Client: My target is a ChrB C-terminal domain-containing protein, possibly just one domain of it, and I have a 68-residue minibinder.

Target: MKWITREKARVDRIACPWLIRKFVDPDAVFLFVPRDRVIEEAKRTGAIPFDTPGAELFHYKEGDYEFVTFDSIIRKYKLRDDALLELAKIVRGADASIPDAPPESAGLEAAATGFNLIAKDDFENMRMQFPLYDALYEYCKSKVKEGSLLKHSVKR

Starting binder: NPIPPWRQRRIDRLKEAHRRAGGGEPEAVRALFRALRAAAAADTDNQFYLAFFLAEDLYYDILKELTQ

Folding the sequences together gives this model.
Amino acid sequence: MKWITREKARVDRIACPWLIRKFVDPDAVFLFVPRDRVIEEAKRTGAIPFDTPGAELFHYKEGDYEFVTFDSIIRKYKLRDDALLELAKIVRGADASIPDAPPESAGLEAAATGFNLIAKDDFENMRMQFPLYDALYEYCKSKVKEGSLLKHSVKR
Amino acid sequence: NPIPPWRQRRIDRLKEAHRRAGGGEPEAVRALFRALRAAAAADTDNQFYLAFFLAEDLYYDILKELTQ
């Protein structure tokens, strides 16, 4: 399936391609177009738009708390994975300003900024960052396992 | 005051990222943050996101120029 977003991708627009290819559509093809052409090109090509104003797969709020496009994909496709939910909070803190951002969010934001400075285009940016998200997801699995062991040990 | 707190937090986060990058305050950066302060009062969240994401893209273009 084709998926389309704005060019000059950073945190959310690289995190979302990783999420889509890994958990939603292993054969996903990504298109990056100028910001004002995403919805038009989505209609013309049949691509699913994401992370642009006007798309269903976009930021949303609950009260004053902001959720990002990564969260909306998890919600839409009913992805139920505790490690993925931990990763989602890290992505949310790197892409939005939330009061409960994990400490890892600042590191992810810095790395995404660095890759944006290095990469020649969005496809190279994806290629360089996908291993980062694979590693961060494995880290989140470890974090969830440790938290479960602690809760079981304390028993209350 | 009509500015939703989450919009101000978005702007403040970008200011903090800029401070950590050590980019200083050239006129292009000061003008960008003035525009963001005005956009914080946008009538709708979509209008805010349009303005914020445009400014964010411009900011990272400026940062790329400053680091080359």
């Amino acid at each position: 399936m084709k998926w389309i977003t704005r060019e000059k991708a950073r945190v959310d627009r690289i995190a979302c391609p990783w999420l889509i290819r890994k958990f939603v559509d292993p054969d996903a093809v990504f298109l990056f177009v100028p910001r004002d052409r995403v919805i038009e090109e989505a209609k013309r090509t049949g691509a699913i738009p994401f992370d642009t104003p006007g798309a269903e797969l976009f930021h949303y709020k609950e009260g004053d708390y902001e959720f990002v496009t990564f969260d909306s994909i998890i919600r839409k496709y009913k992805l139920r994975d505790d490690a993925l939910l931990e990763l989602a909070k890290i992505v949310r803190g790197a892409d939005a300003s939330i009061p409960d951002a994990p400490p890892e969010s600042a590191g992810l934001e810095a790395a995404a900024t660095g890759f944006n400075l290095i990469a020649k285009d969005d496809f190279e940016n994806m290629r360089m960052q996908f291993p980062l998200y694979d590693a961060l997801y494995e880290y989140c699995k470890s974090k969830v396992k440790e938290g479960s062991l602690l809760k079981h040990s304390v028993k209350r | 005051n009509p500015i939703p707190p989450w919009r101000q937090r978005r702007i403040d986060r970008l200011k903090e990222a800029h401070r950590r990058a050590g980019g200083g305050e050239p006129e292009a950066v000061r003008a960008l943050f003035r525009a963001l302060r005005a956009a914080a009062a946008a009538d709708t969240d979509n209008q805010f996101y349009l303005a914020f994401f445009l400014a964010e893209d411009l900011y990272y273009d400026i940062l790329k120029e400053l680091t080359q």

What is the site like?

Consultant: The binder's first helix faces an acidic stretch of the target, including D64, E66 and E109. Its third helix crosses target P53 and F58 and a basic patch of R6, K8, R10 and R35. Every structure and outcome here comes from prediction, with no assay behind it.

Client: Taking the start as the incumbent, what about A17E+R20H+L54Y+L63F? Binder A17 and R20 have no stable contacts, L54 grazes target R35, and L63 grazes target L117.

Consultant: The modelled interface deteriorates sharply, leaving no reliable pose. Such faint original contacts explain little, though the bulkier rings may fit poorly.

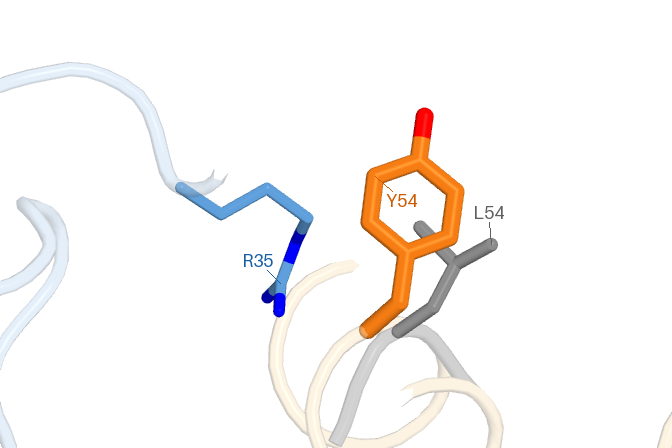
L54Y near target R35, overlaid on the earlier pose, with the old side chain gray, the new one orange and target residues blue. Throughout, dashed lines are the polar contacts of just the one model drawn; the text counts only contacts that most of the models share.

Client: Next is R9N+L50E+Y60D+D61N. Binder R9 bonds to target D64 and S97, L50 rests on P53, Y60 lies against target R10, and D61 pairs with K8.

Consultant: The predicted effect is strongly negative, and the binder has no dependable placement. Removing charged partners and an aromatic surface together probably weakens both helices' grip.

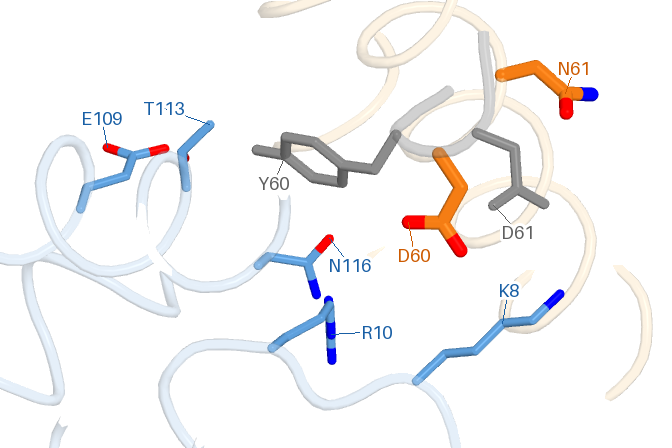
Y60D and D61N with target K8, R10, E109, T113 and N116.

Client: And N46M+F53L+L54Y+D57T? Binder N46 skims the target's P53 loop and L54 skims R35. F53 sits against target R6 and F58, while D57 pairs with target R10 and R35.

Consultant: This mutant is predicted to impair binding severely, with no credible pose. Losing the ring or the acid could be responsible, but the swaps are confounded.

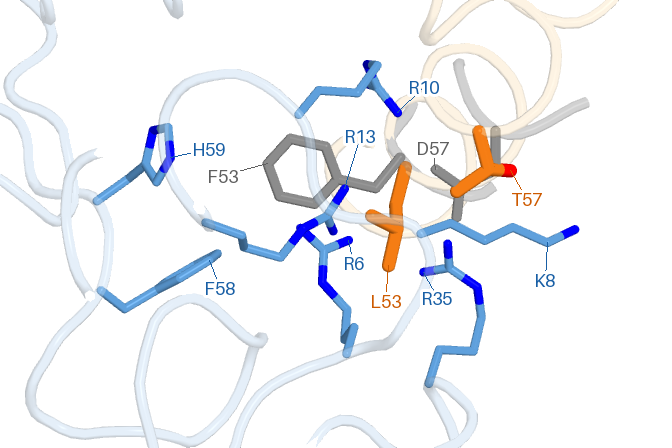
F53L and D57T overlaid on the earlier pose, near target R6, R10, R35 and F58.

Client: What does F53L do alone, at that contact with target R6 and F58?

Consultant: It is predicted to be highly deleterious, enough by itself to lose a trustworthy pose. Leucine is still hydrophobic, so the site seems to need the size and flat face of a ring, which suit both arginine and aromatic neighbours.

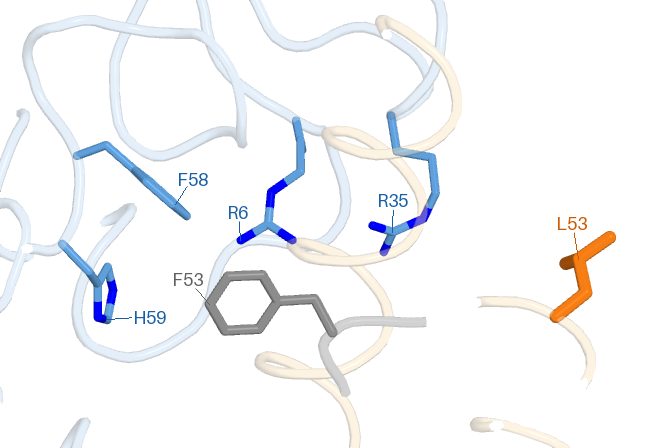
F53L overlaid on the earlier pose, near target R6 and F58.

Client: Consider W6Q+R10K+A17N. Binder W6 lies against target K61, D64 and E66. Binder R10 pairs with E66, hydrogen-bonds to H59 and the D95 backbone, and touches A96. A17 has no regular partner.

Consultant: The modelled interface deteriorates badly, and no pose is convincing. Glutamine lacks tryptophan's broad surface, and lysine keeps arginine's charge without its spread of hydrogen-bond donors. Either might matter.

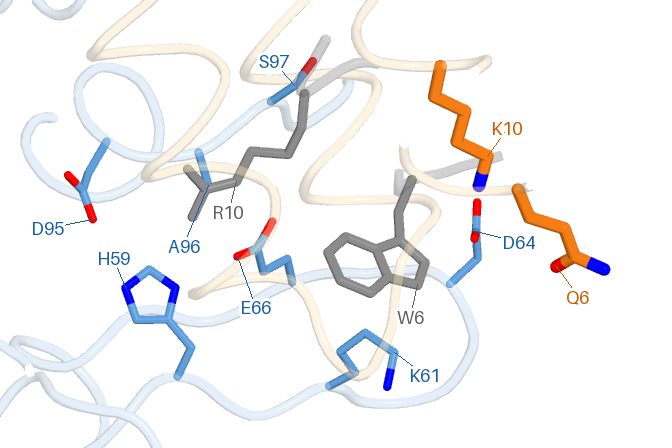
R10K and W6Q overlaid on the earlier pose, near target H59, K61, D64, E66 and D95.

Client: How about L50F+L54P+T67N? Binder L50 contacts target P53, while L54 and T67 just brush R35 and L117, respectively.

Consultant: The predicted effect is heavily negative, with the docking left uncertain. Proline may disrupt the third helix, and phenylalanine may crowd target P53.

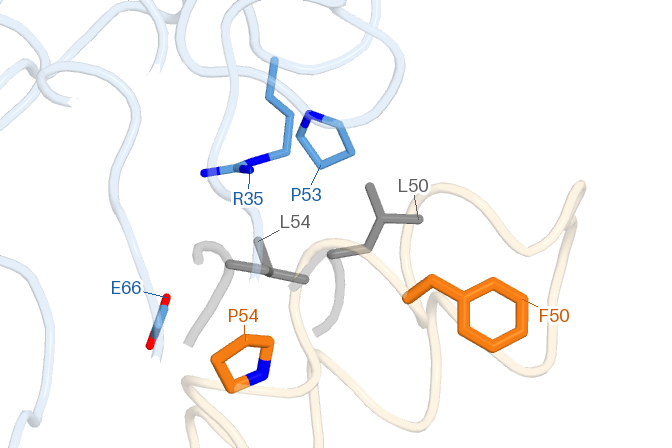
L50F and L54P overlaid on the earlier pose, near target R35, P53 and E66.

Client: Then P5E+E56D+T67S? Binder P5 touches target D64, E56 lies along target R10 in a salt bridge, and T67 grazes L117.

Consultant: These swaps are predicted to impair binding greatly, and no reliable pose emerges. A new acid beside target D64 could be repelled, and aspartate has less reach than glutamate.

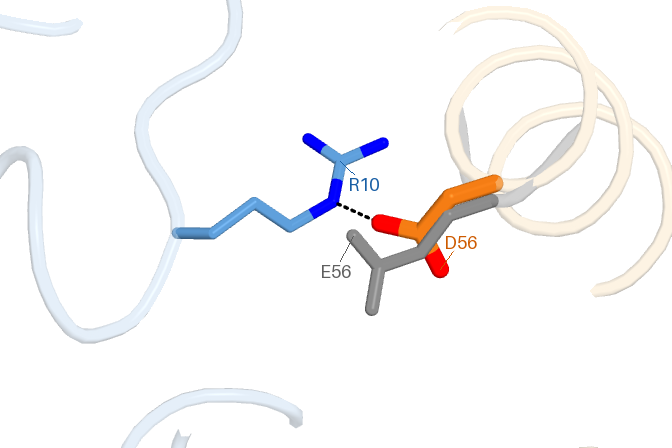
E56D beside target R10.

Client: What about R9H+R10H+K64A? Binder R9 holds target D64 and S97, binder R10 holds H59, E66, D95 and A96, and K64 leans on L117.

Consultant: The modelled interface deteriorates steeply, without a believable pose. Histidine is shorter and mostly uncharged, so it probably cannot replace arginine against these acids.

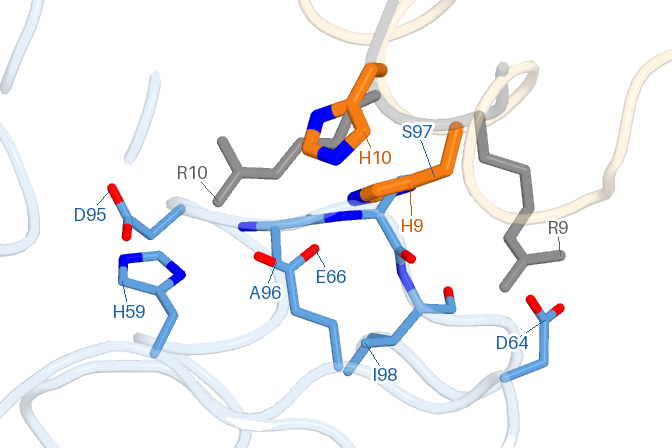
R10H and R9H overlaid on the earlier pose, near target H59, D64, E66, D95 and S97.

Client: And N46G+E56V+K64V? Binder N46 lightly meets target P53, G54 and F58, E56 pairs with target R10, and K64 touches L117.

Consultant: The mutant is predicted to be very deleterious, and its placement is unresolved. Valine cannot form the salt bridge, and neither glycine nor valine favors a helix, so shape may suffer too.

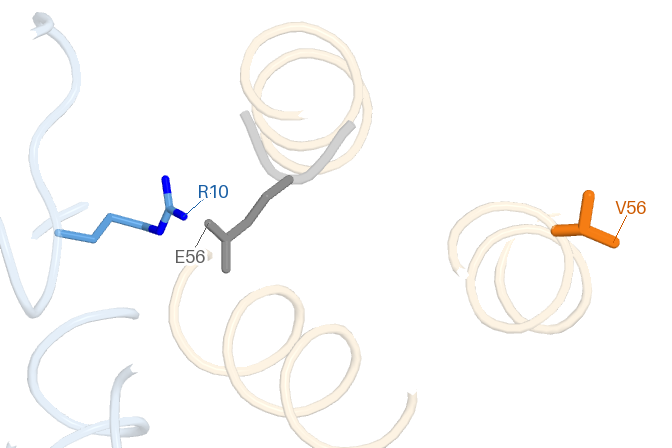
E56V overlaid on the earlier pose, beside target R10.

Client: Next, R10Y+E56D+D57Q. Binder R10 bonds to target H59, E66 and D95. Binder E56 and D57 both pair with the target's own R10, and D57 also with R35.

Consultant: Here the predicted effect is strongly negative, with no dependable pose. Both helices lose a charge that complements the target, which is a plausible cause.

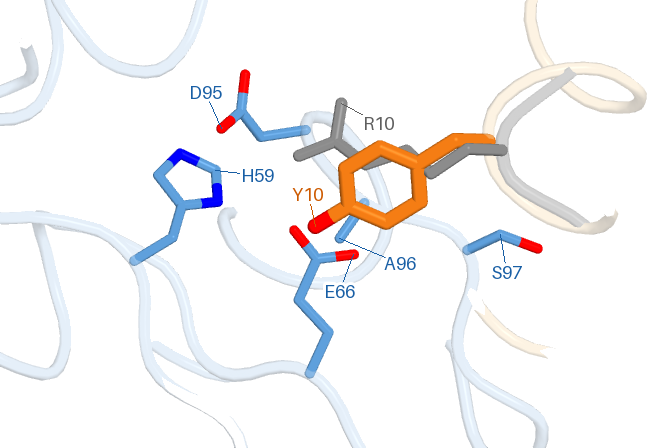
R10Y overlaid on the earlier pose, near target H59, E66, D95, A96 and S97.

Client: What of P4M+P5A+L54E? Binder P4 has no stable contact, P5 touches target D64, and L54 grazes R35.

Consultant: The modelled interface improves, and this mutant becomes the incumbent. E54 lies against target R35 and forms a salt bridge, while M4 stays free and A5 skims D64. Some contacts fade, including binder R10's hydrogen bond to H59. The added acid plausibly suits the basic patch, though it is not tested alone.

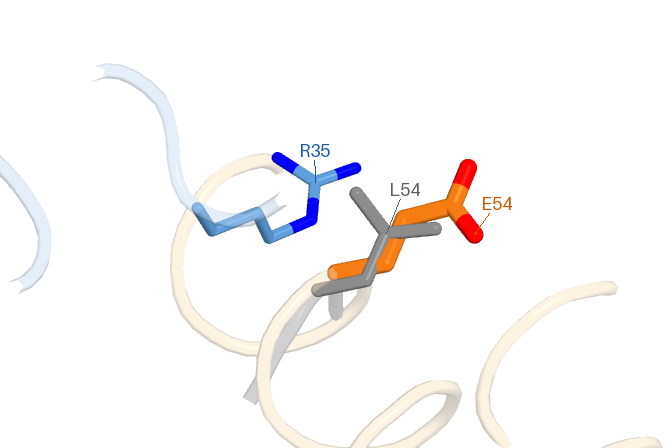
L54E beside target R35.

Client: On that background, what does L50A do? Binder L50 rests on target P53.

Consultant: It is predicted to improve binding and is carried forward. A50 hardly reaches P53, but binder N46 now settles against it, and binder R13 gains a hydrogen bond to target S97. A smaller side chain may let the helix seat better.

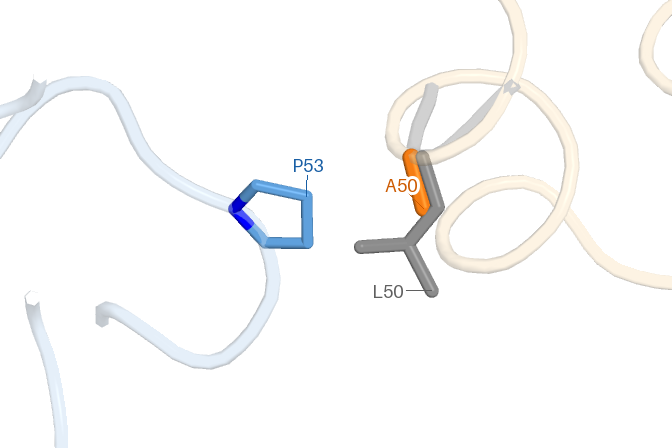
L50A beside target P53.

Client: And A17K, where the binder's alanine has no lasting contact?

Consultant: The predicted effect is neutral, so the incumbent stays. K17 forms a salt bridge with target E109, but binder R13 loses hydrogen bonds to S97 and the A94 backbone. The gain and losses may cancel.

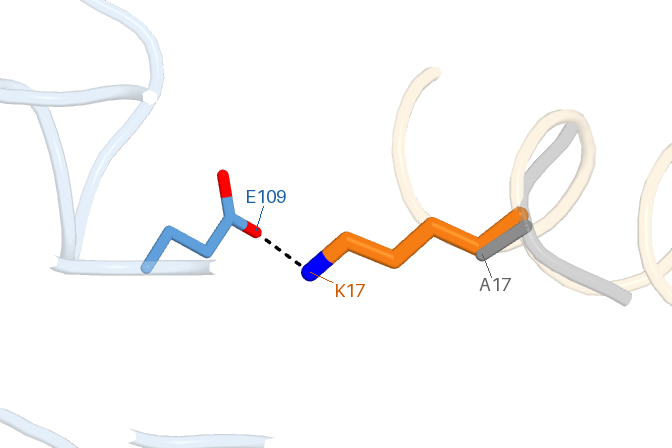
A17K beside target E109.

Client: How about I3F+A5R+F53D+E56D? Binder I3 is free, A5's backbone bonds to target D64, F53 contacts target R6, P53 and F58, and E56 pairs with target R10.

Consultant: The modelled interface deteriorates greatly. D53 pairs with target R6 but loses P53 and F58, while D56 keeps its salt bridge. F3 and R5 only brush the target, and binder W6 loses hold of D64. Together with F53L, this suggests that a salt bridge cannot replace the ring.

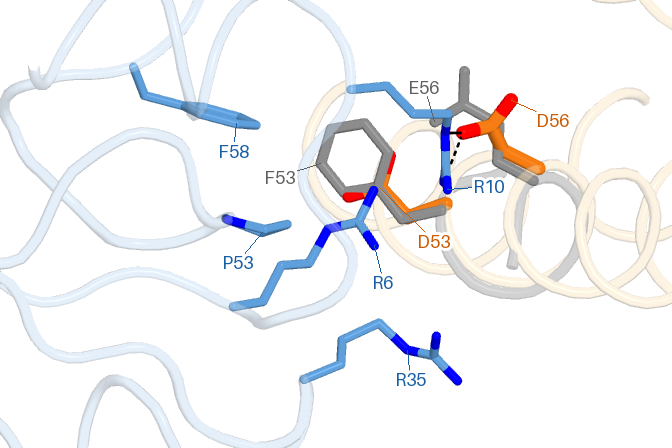
F53D and E56D with target R6, R10, R35, P53 and F58.

Client: What about A17K+E25S+A28S? None of these binder residues makes steady contact with the target.

Consultant: It is predicted to be neutral and is not kept. K17 again reaches target E109 while binder R13 loses the same bonds. The serines stay off the interface and appear to add nothing.

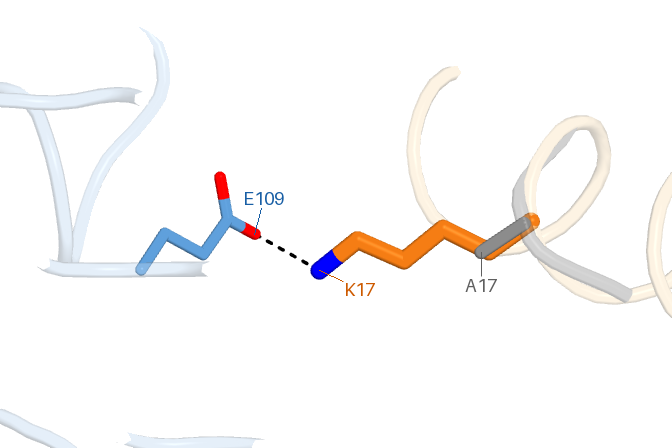
A17K with target E109.

Client: Then A5Y+E56K+D57K+L63A? Binder A5 bonds through its backbone to target D64, E56 and D57 pair with target R10, D57 also with R35, and L63 lies on L117.

Consultant: That is predicted to impair binding drastically, and no credible pose remains. Lysines facing the target's arginines probably turn attraction into repulsion.

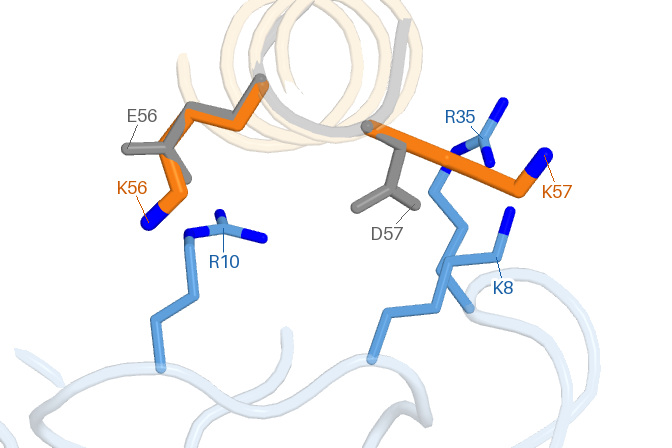
E56K and D57K overlaid on the earlier pose, near target K8, R10 and R35.

Client: And A5I+R13E+N46I+D61H? Binder A5 bonds to target D64. Binder R13 pairs with E109 and hydrogen-bonds to A94, A96 and S97. N46 touches P53, and D61 pairs with K8.

Consultant: The predicted effect is markedly negative. E13 retains only the S97 bond, I5 and H61 have no stable partner, and I46 merely grazes P53 and G54. Binder W6 and R9 also lose bonds to D64. Lost charge pairing on both helices likely contributes.

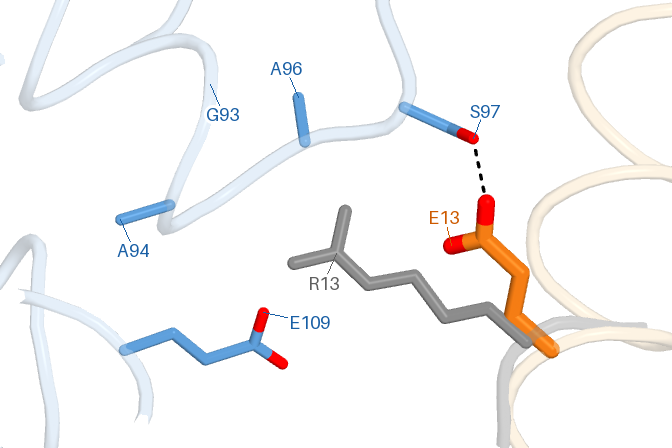
R13E with target G93, A94, A96, S97 and E109.

Client: What does M4P+A17K+F33G+A40R do? Binder M4 skims target D64, and the others have no steady contact.

Consultant: It is predicted to be beneficial and becomes the incumbent. The restored P4 still skims D64, K17 pairs with E109, and binder R13 loses its S97 bond. G33 and R40, on the second helix, stay off the target. Since A17K alone is neutral, the contacts do not explain the gain.

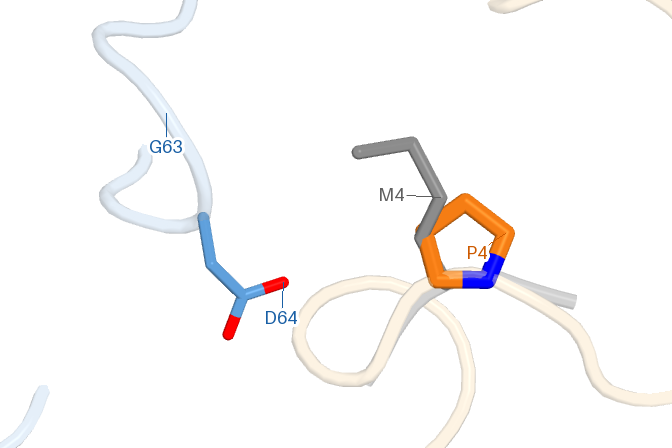
M4P near target G63 and D64.

Client: And W6F? Binder W6 lies against target K61, D64 and E66, and its backbone bonds to D64.

Consultant: The modelled interface is essentially unchanged, so W6 stays. F6 keeps the backbone bond and the contacts with K61 and E66, though packing against D64 lapses, as does binder L63's against L117. A smaller aromatic ring seems sufficient here.

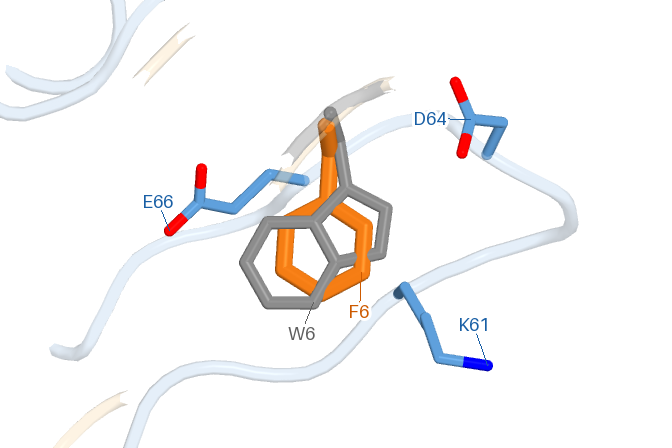
W6F with target K61, D64 and E66.

Client: Which design is best overall?

Consultant: The incumbent, carrying P5A+A17K+F33G+A40R+L50A+L54E relative to the start. Its modelled interface is confident and far better than the original.

Final binder: NPIPAWRQRRIDRLKEKHRRAGGGEPEAVRALGRALRAARAADTDNQFYAAFFEAEDLYYDILKELTQ

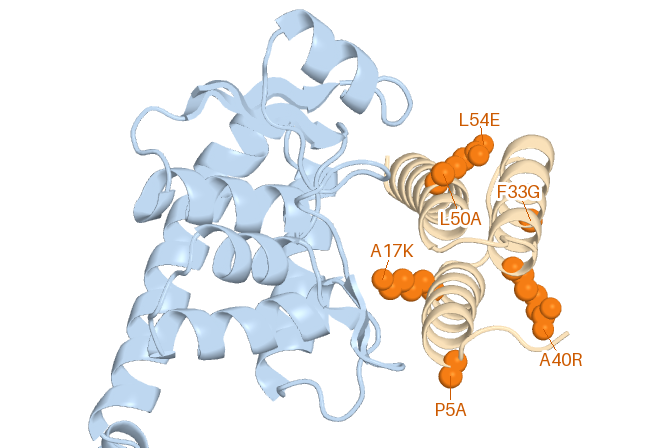
The final complex, with the target pale blue, the binder pale orange and side chains that differ from the start as orange spheres.

Client: So what does this target want from a binder?

Consultant: The predictions favor matching charges around an aromatic centre. On the first helix, binder R9, R10 and R13 meet target D64, E66 and E109 and bond to the backbone from D95 to S97. K17 is a compatible extra, and position 6 accepts tryptophan or phenylalanine.

On the third helix, they favor F53 against target R6, P53 and F58, with a small alanine at binder position 50. Single swaps support those two choices directly. Binder Y49 contacts target F58 and H59, and D45 pairs with K61, though neither is varied. Acids at binder positions 54, 56, 57 and 61 complement target R35, R10 and K8, while Y60 lies against target R10, and L63 and K64 cover L117.

The predictions argue against losing the ring at binder position 53. More tentatively, since the evidence comes from combined swaps, they disfavor replacing the first helix's interface arginines, neutralizing or reversing those acids, adding bulk at position 50, or putting proline inside the third helix.